# Fitting a helix to a YchJ-like domain

How does a small helical protein hold a surface that is part grease and part exposed backbone? Our target, a YchJ-like middle NTF2-like domain-containing protein from Gammaproteobacteria, poses that problem. Its aromatic and aliphatic side chains lie beside loops and strands whose polar groups need partners when water is displaced.

Target sequence: MLKEVYCPCTQERLYHNCCQPYHNYTKRPNSAEQLMRSRYSAYALNLIDYIIKTWDPSTCPHFSTNKTHNTQWVKLIINRSWENKATHEAFVDFDAFYEQEGQMHRMHEISRFTKKDGGWLYLDGKVS

Starting minibinder, 86 residues: MEILIAEFFSLLEEARELYRRLEEKYEREGGDPEEQREIIEKLERGIRRISNMFMFGMKMGDEDEMRRAMKKLEALYREIREIYNQ

Predicted starting complex, target first:
Amino acid sequence: MLKEVYCPCTQERLYHNCCQPYHNYTKRPNSAEQLMRSRYSAYALNLIDYIIKTWDPSTCPHFSTNKTHNTQWVKLIINRSWENKATHEAFVDFDAFYEQEGQMHRMHEISRFTKKDGGWLYLDGKVS
Amino acid sequence: MEILIAEFFSLLEEARELYRRLEEKYEREGGDPEEQREIIEKLERGIRRISNMFMFGMKMGDEDEMRRAMKKLEALYREIREIYNQ
């Protein structure tokens, strides 16, 4: 902890006051949007355990914990979010930006989440 | 890496479209509804898991994982085509 760092999900709030409480399990996200933000930060920080634990088991892929992770996430813009209360599902529409080979790239995703056992979990997403 | 991303999502959309056509074919032609439901559910789960596998690889920058997902998608697409042409 040699330097204070901004949280990847906002670039405006310090990590310890933003996503760190979710990543160290002292708080739980209370909305799909907050879960989505915390998962984005986890990807940016290579916190694979958090990504797996917040993934619905029915849709979680099998993967190896490889230490070579090269995607540099630099910005997140949440466009909208909404909930379908009849299905206990929620959606977050966002743009995430990453740098690769000196160039900025945009990923657009509408992520889908479900609420089970009092917690939100990631189900899947549609990327465009 | 951008070429692989474009190729994967292009094929994924083709697979999803063929899956939708299979659903329409089953509705139009009839048949054993229990068997058809099992097939549709298996294919839908496969599409979803493969898409998630690729997106995880992309988000982590793991090209080997992305290529593995691409191979699985190619196999699933062939399976859907075989079922559709029966």

Every structure and binding outcome here is a computed prediction, not a measurement.

The binder makes most of its contacts through its second helix. We compare each mutant with the baseline, the best design so far, which at first is the starting sequence. Mutations always refer to the binder, and target residues are marked as such.

## The second helix and its neighbors

Q: Is the binder worse than the baseline after M60Q and G61D?

A: Yes, it is predicted to bind far worse. In the baseline, M60 lies against target Y43, N46 and I48, while the backbone of G61 hydrogen-bonds to target T71. The mutant has no reliable pose. A polar amide may suit that largely hydrophobic patch poorly, but the new charge at 61 could also be responsible.

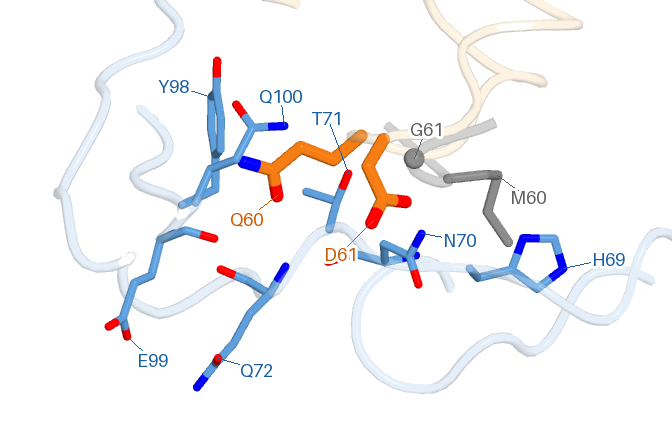
M60Q and G61D laid onto the earlier pose near target H69, N70, T71 and Q100, with old side chains gray, new ones orange and target residues blue. The close-ups each come from a single predicted structure, whose polar contacts are dashed; the text goes by what most predictions agree on, which may be fewer bonds.

Q: What do N52S and M58L do to binding?

A: They weaken predicted binding. Binder N52 rests against target W55, P61 and D124 and hydrogen-bonds to the backbone of target T59 and L123. Serine keeps only the T59 bond, probably because it is too short to bridge the gap. Leucine at 58 keeps a backbone bond to target T71 but loses methionine's contact with target M107, so either mutation may contribute.

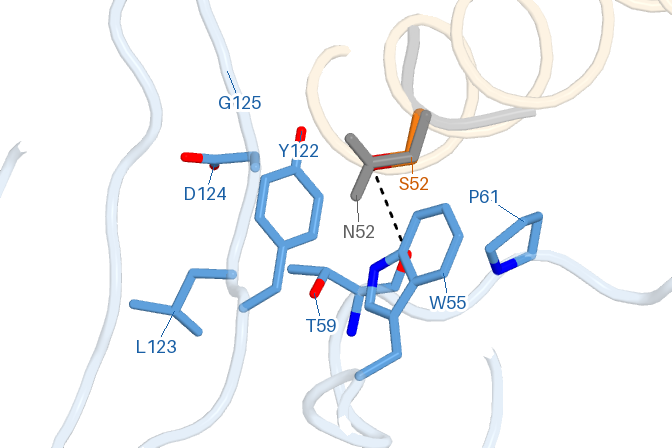
N52S among target W55, T59, P61, L123 and D124.

Q: Would a mutant with E2R and F9L outcompete the baseline?

A: No, it would be expected to lose badly. Both positions are in the first helix, where E2 hydrogen-bonds to target H105 and F9 touches target V127. One mutation reverses a charge and the other removes a ring, but with no dependable pose we cannot tell which matters.

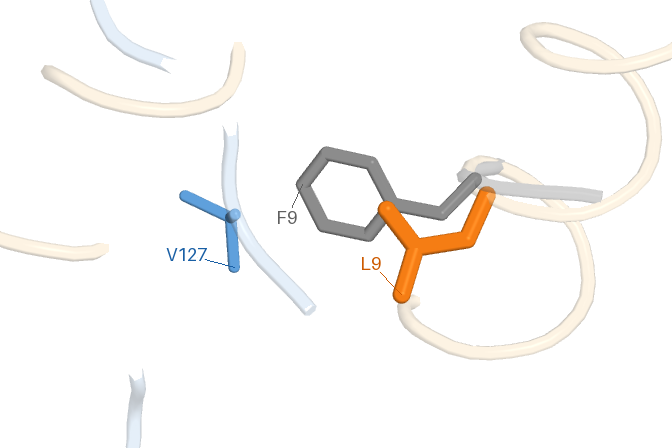
F9L laid onto the earlier pose beside target V127.

## The loop after the second helix and the strand contacts

Q: Do G61N and E65I leave us with a worse binder?

A: No, it is predicted to bind better. Asparagine in the loop keeps glycine's backbone bond to target T71 and adds a hydrogen bond to target Q100. In the third helix, E65 only grazes target H62 and F63, whereas isoleucine settles against that phenylalanine. These gains apparently outweigh small losses elsewhere, including binder F9's contact with target V127. Both mutations enter the baseline.

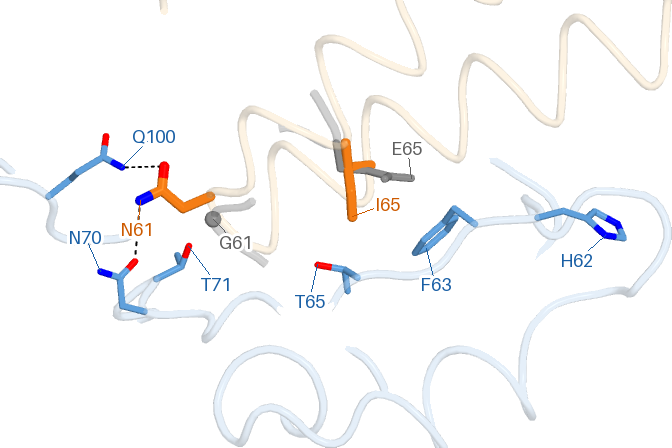
G61N and E65I with target H62, F63, T71 and Q100.

Q: What happens to binding with R45K and D62N?

A: Predicted binding weakens sharply, and no trustworthy pose remains. Yet in the baseline R45 only brushes target S58, and D62 hardly reaches target T65 and K67. Such faint contacts do not explain the result.

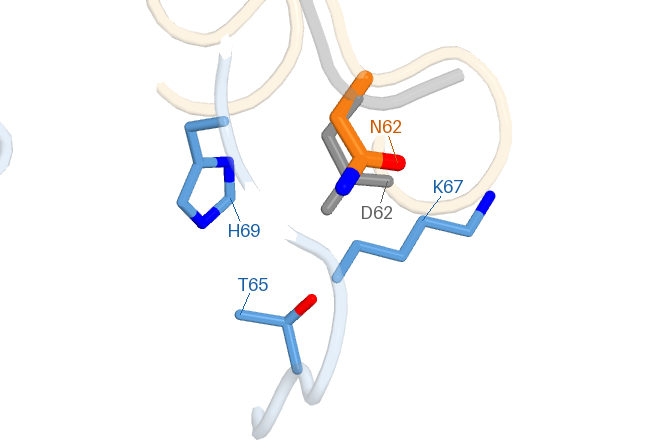
D62N laid onto the earlier pose near target T65, K67 and H69.

Q: Would the mutant carrying M55N and Q86S beat the baseline to the target?

A: Yes, the prediction suggests it would. Binder M55 simply leans on target G125 and V127. Asparagine keeps the V127 contact and hydrogen-bonds to the G125 backbone, and binder M58 now reaches V127 too. Position 86 has no lasting contact as either residue, so giving the target strand a polar partner is the likelier cause. We carry both mutations forward.

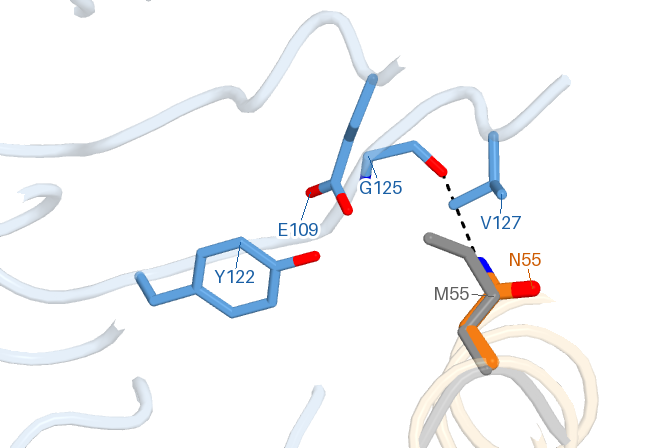
M55N beside target E109, Y122, G125 and V127.

## The middle of the second helix and the loop it faces

Q: Is binding worse after R49E, M53F, D62Q and I65S?

A: Yes, far worse in the prediction, with no credible pose. Baseline R49 hydrogen-bonds to target H62 and to the backbone of target P57 and S58, and glutamate cannot donate to backbone carbonyls. But the mutant also enlarges the residue against target P61 and alters both binder residues touching target T65, so we cannot single out a cause.

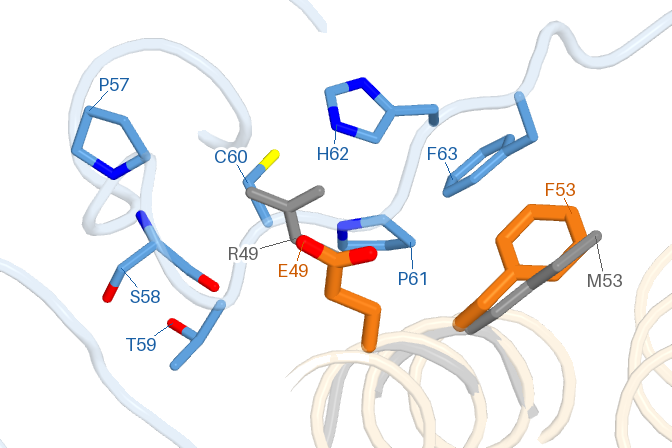
R49E and M53F laid onto the earlier pose along the target loop from P57 to F63.

Q: What do R48H, N52R, M53L and F56M do to binding?

A: They greatly weaken predicted binding and leave the pose uncertain. Baseline R48 and M53 touch target T59 and P61, respectively, and F56 nestles among target Y43, I48, W55 and F63. Methionine gives up that aromatic ring, while arginine may be too long for the space N52 bridges. Either is a reasonable suspect.

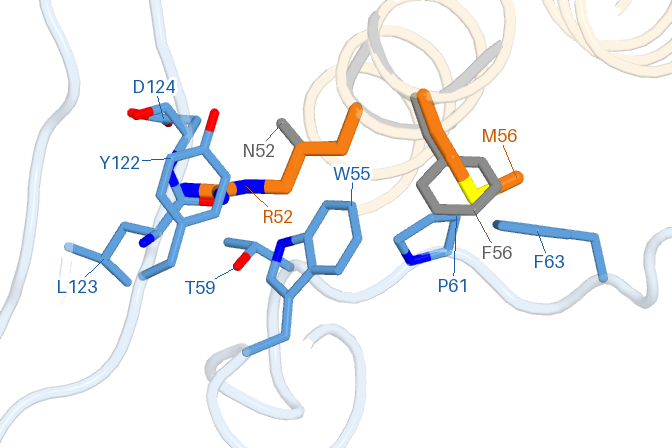
N52R and F56M laid onto the earlier pose with target W55, T59, P61, F63 and L123.

Q: Would R48Y with N61Y outcompete the baseline?

A: Plausibly not; they look evenly matched in the prediction. Tyrosine at 48 removes a positive charge near target R112 and adds contact with target D124. Tyrosine at 61 keeps the backbone bond to target T71 but trades the hydrogen bond to target Q100 for packing. Binder R49 gains contacts and D62 loses some, so the changes may cancel. The baseline stays.

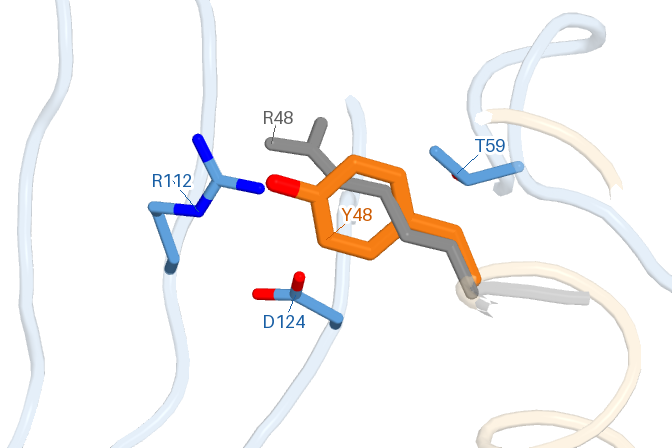
R48Y beside target T59, R112 and D124.

## The binding face and the surfaces around it

Q: Does the binder fare worse with E7A and R45N?

A: Yes, it is predicted to bind much worse, without a settled pose. In the baseline, E7 of the first helix makes no stable target contact and R45 scarcely meets target S58. The contacts offer no explanation.

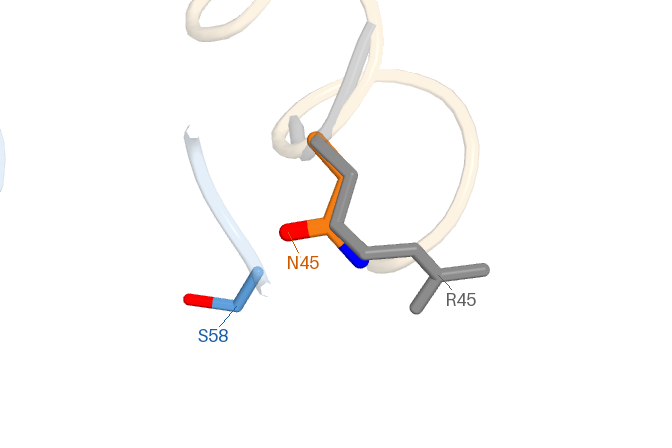
R45N laid onto the earlier pose near target S58.

Q: How do R48S, I50V, M53K and M60F affect binding?

A: They strengthen predicted binding. Serine at 48 removes the charge near target R112 and hydrogen-bonds to target D124. Lysine at 53 keeps methionine's contact with target P61, and its amino group can reach further, bonding to the backbone of target H62. Phenylalanine at 60 still covers target Y43 and I48 and extends to I51 and H69, as suits a broad ring on a largely hydrophobic patch.

Position 50 stays out of contact, and a few interactions go, including binder N61's hydrogen bond to target Q100. No single mutation can claim the gain, and all four join the baseline.

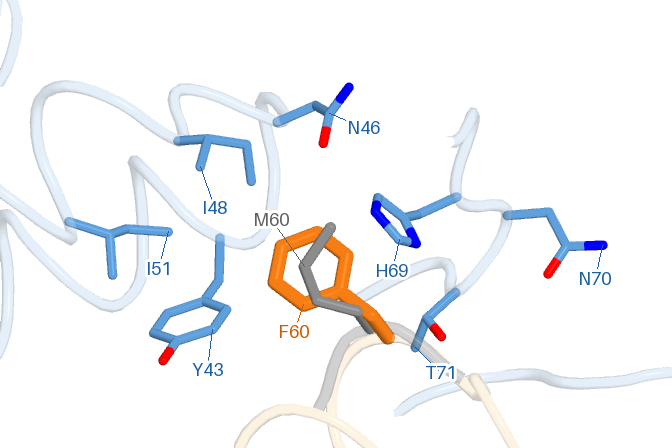
M60F among target Y43, I48, I51 and H69.

Q: Would a mutant with R45D, R49K, F56Y and K59I win against this baseline?

A: No, it is predicted to lose by a wide margin and has no reliable pose. Baseline K59 lies along target Y43, W73 and M107 and forms a salt bridge with target E109, which isoleucine cannot do. F56Y brings a hydroxyl into an aromatic cluster, and R45D and R49K alter the residues facing target S58. The damage could be shared.

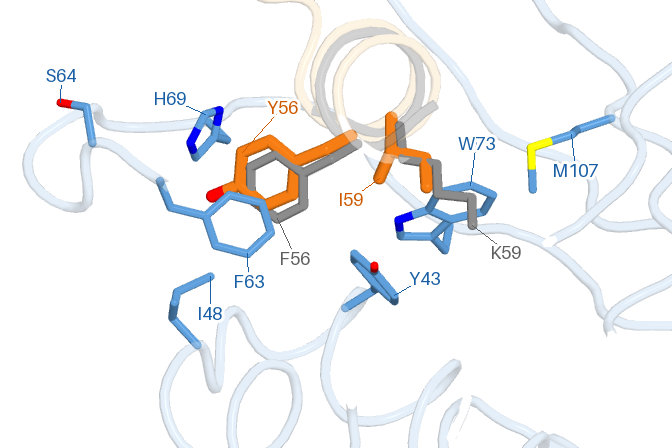
K59I and F56Y with target Y43, I48, F63, W73 and M107.

Q: Is the binder any worse after E35R and R45N?

A: No, it is predicted to bind about the same, and we keep the baseline. Position 35 remains out of contact, and asparagine at 45 touches target S58 as arginine does, though binder F60 loses target H69. R45N is tolerable here, which shifts suspicion for the earlier drop toward E7A, although the baseline has since changed.

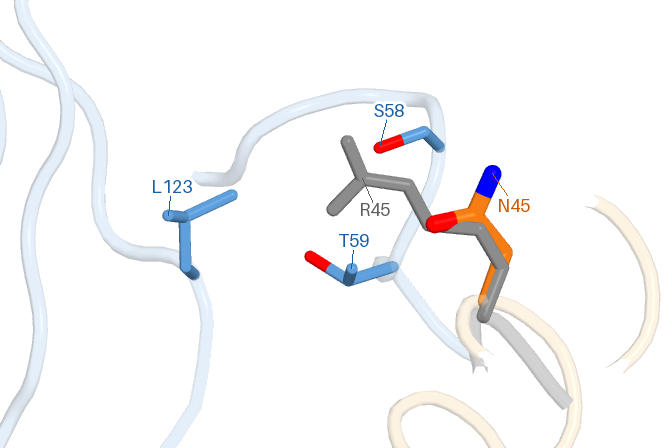
R45N near target S58, T59 and L123.

Q: What do E7A and R28S do to binding?

A: They weaken predicted binding severely, leaving no convincing pose. Neither first-helix residue holds a target contact in the baseline. Both mutants containing E7A fare badly, so E7 may support the binder's own structure, but it is never changed alone.

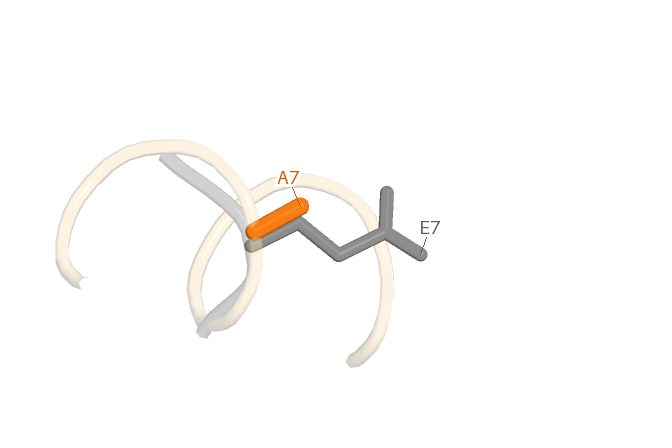
E7A laid onto the earlier pose, with no target residue close enough to draw.

Q: Could S48D, R49S, N55R and K59R together displace the baseline?

A: No, this mutant is expected to lose heavily, and its pose is unresolved. Aspartate at 48 would face another acid, target D124, where serine makes a hydrogen bond. Serine at 49 is probably too short to reach the target S58 backbone. Arginines may crowd the places where binder N55 meets target G125 and binder K59 meets target E109.

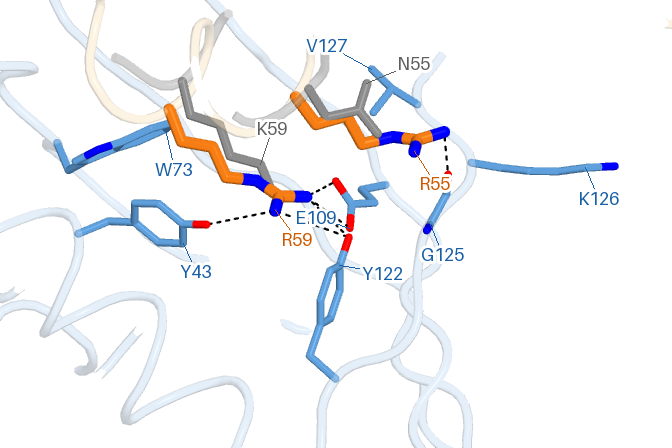
K59R and N55R with target Y43, W73, E109, G125 and V127.

Q: Do K25E and E82R make the binder worse?

A: No, predicted binding holds steady, and the baseline is unchanged. These charge reversals in the first and third helices have no steady target contact before or after, which likely explains their small effect.

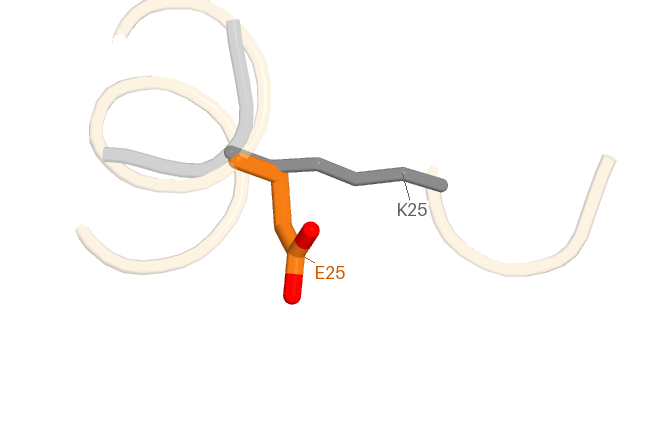
K25E, with no target residue near enough to draw.

Q: What do F9S, R49V, K59F and F60T do to binding?

A: They weaken predicted binding. Phenylalanine at 59 preserves lysine's packing but forfeits the salt bridge to target E109. Threonine at 60 keeps only target Y43, losing I48, I51 and H69. Valine at 49 loses the bond to the target S58 backbone, serine at 9 loses a faint touch on target V127, and binder N55 lets go of target G125. The losses probably add up.

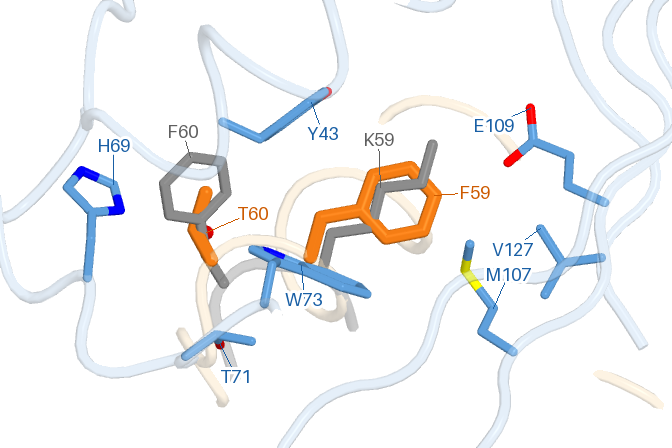
K59F and F60T with target Y43, H69, W73, M107 and E109.

## What this target wants

The best design carries R48S, I50V, M53K, M55N, M60F, G61N, E65I and Q86S. It has a confidently modelled interface and is predicted to bind far better than the start.

Final sequence: MEILIAEFFSLLEEARELYRRLEEKYEREGGDPEEQREIIEKLERGISRVSNKFNFGMKFNDEDIMRRAMKKLEALYREIREIYNS

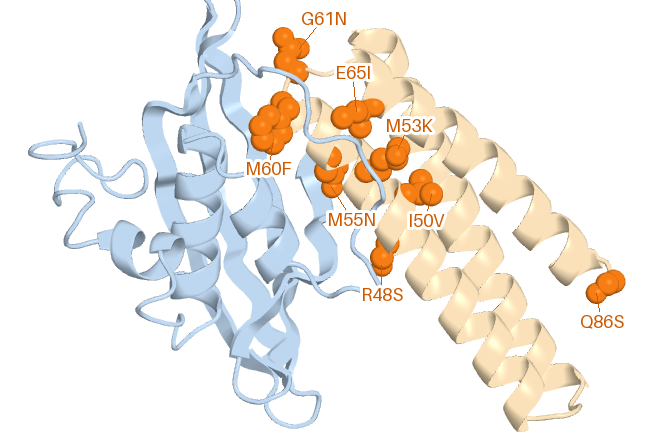
The whole final complex, target pale blue and binder pale orange, with side chains that differ from the start as orange spheres.

The predictions favor a second helix that matches each patch in kind. Binder F56 and F60 supply large hydrophobic rings to the region around target Y43. Binder K59 offers both a long stem against target W73 and a charge for target E109. Binder R49, N52, K53 and N55 give exposed target backbone hydrogen-bond partners of suitable reach, and a small, neutral S48 suits target D124 beside R112.

They disfavor mutants that put polar residues at 60, resize 52, replace F56 or K59, remove R49, or set an acid at 48. Because mutations always come in groups, these preferences remain inferences. Some distant positions tolerate even charge reversal, but the predictions favor leaving binder E7 alone, though it makes no steady contact with the target.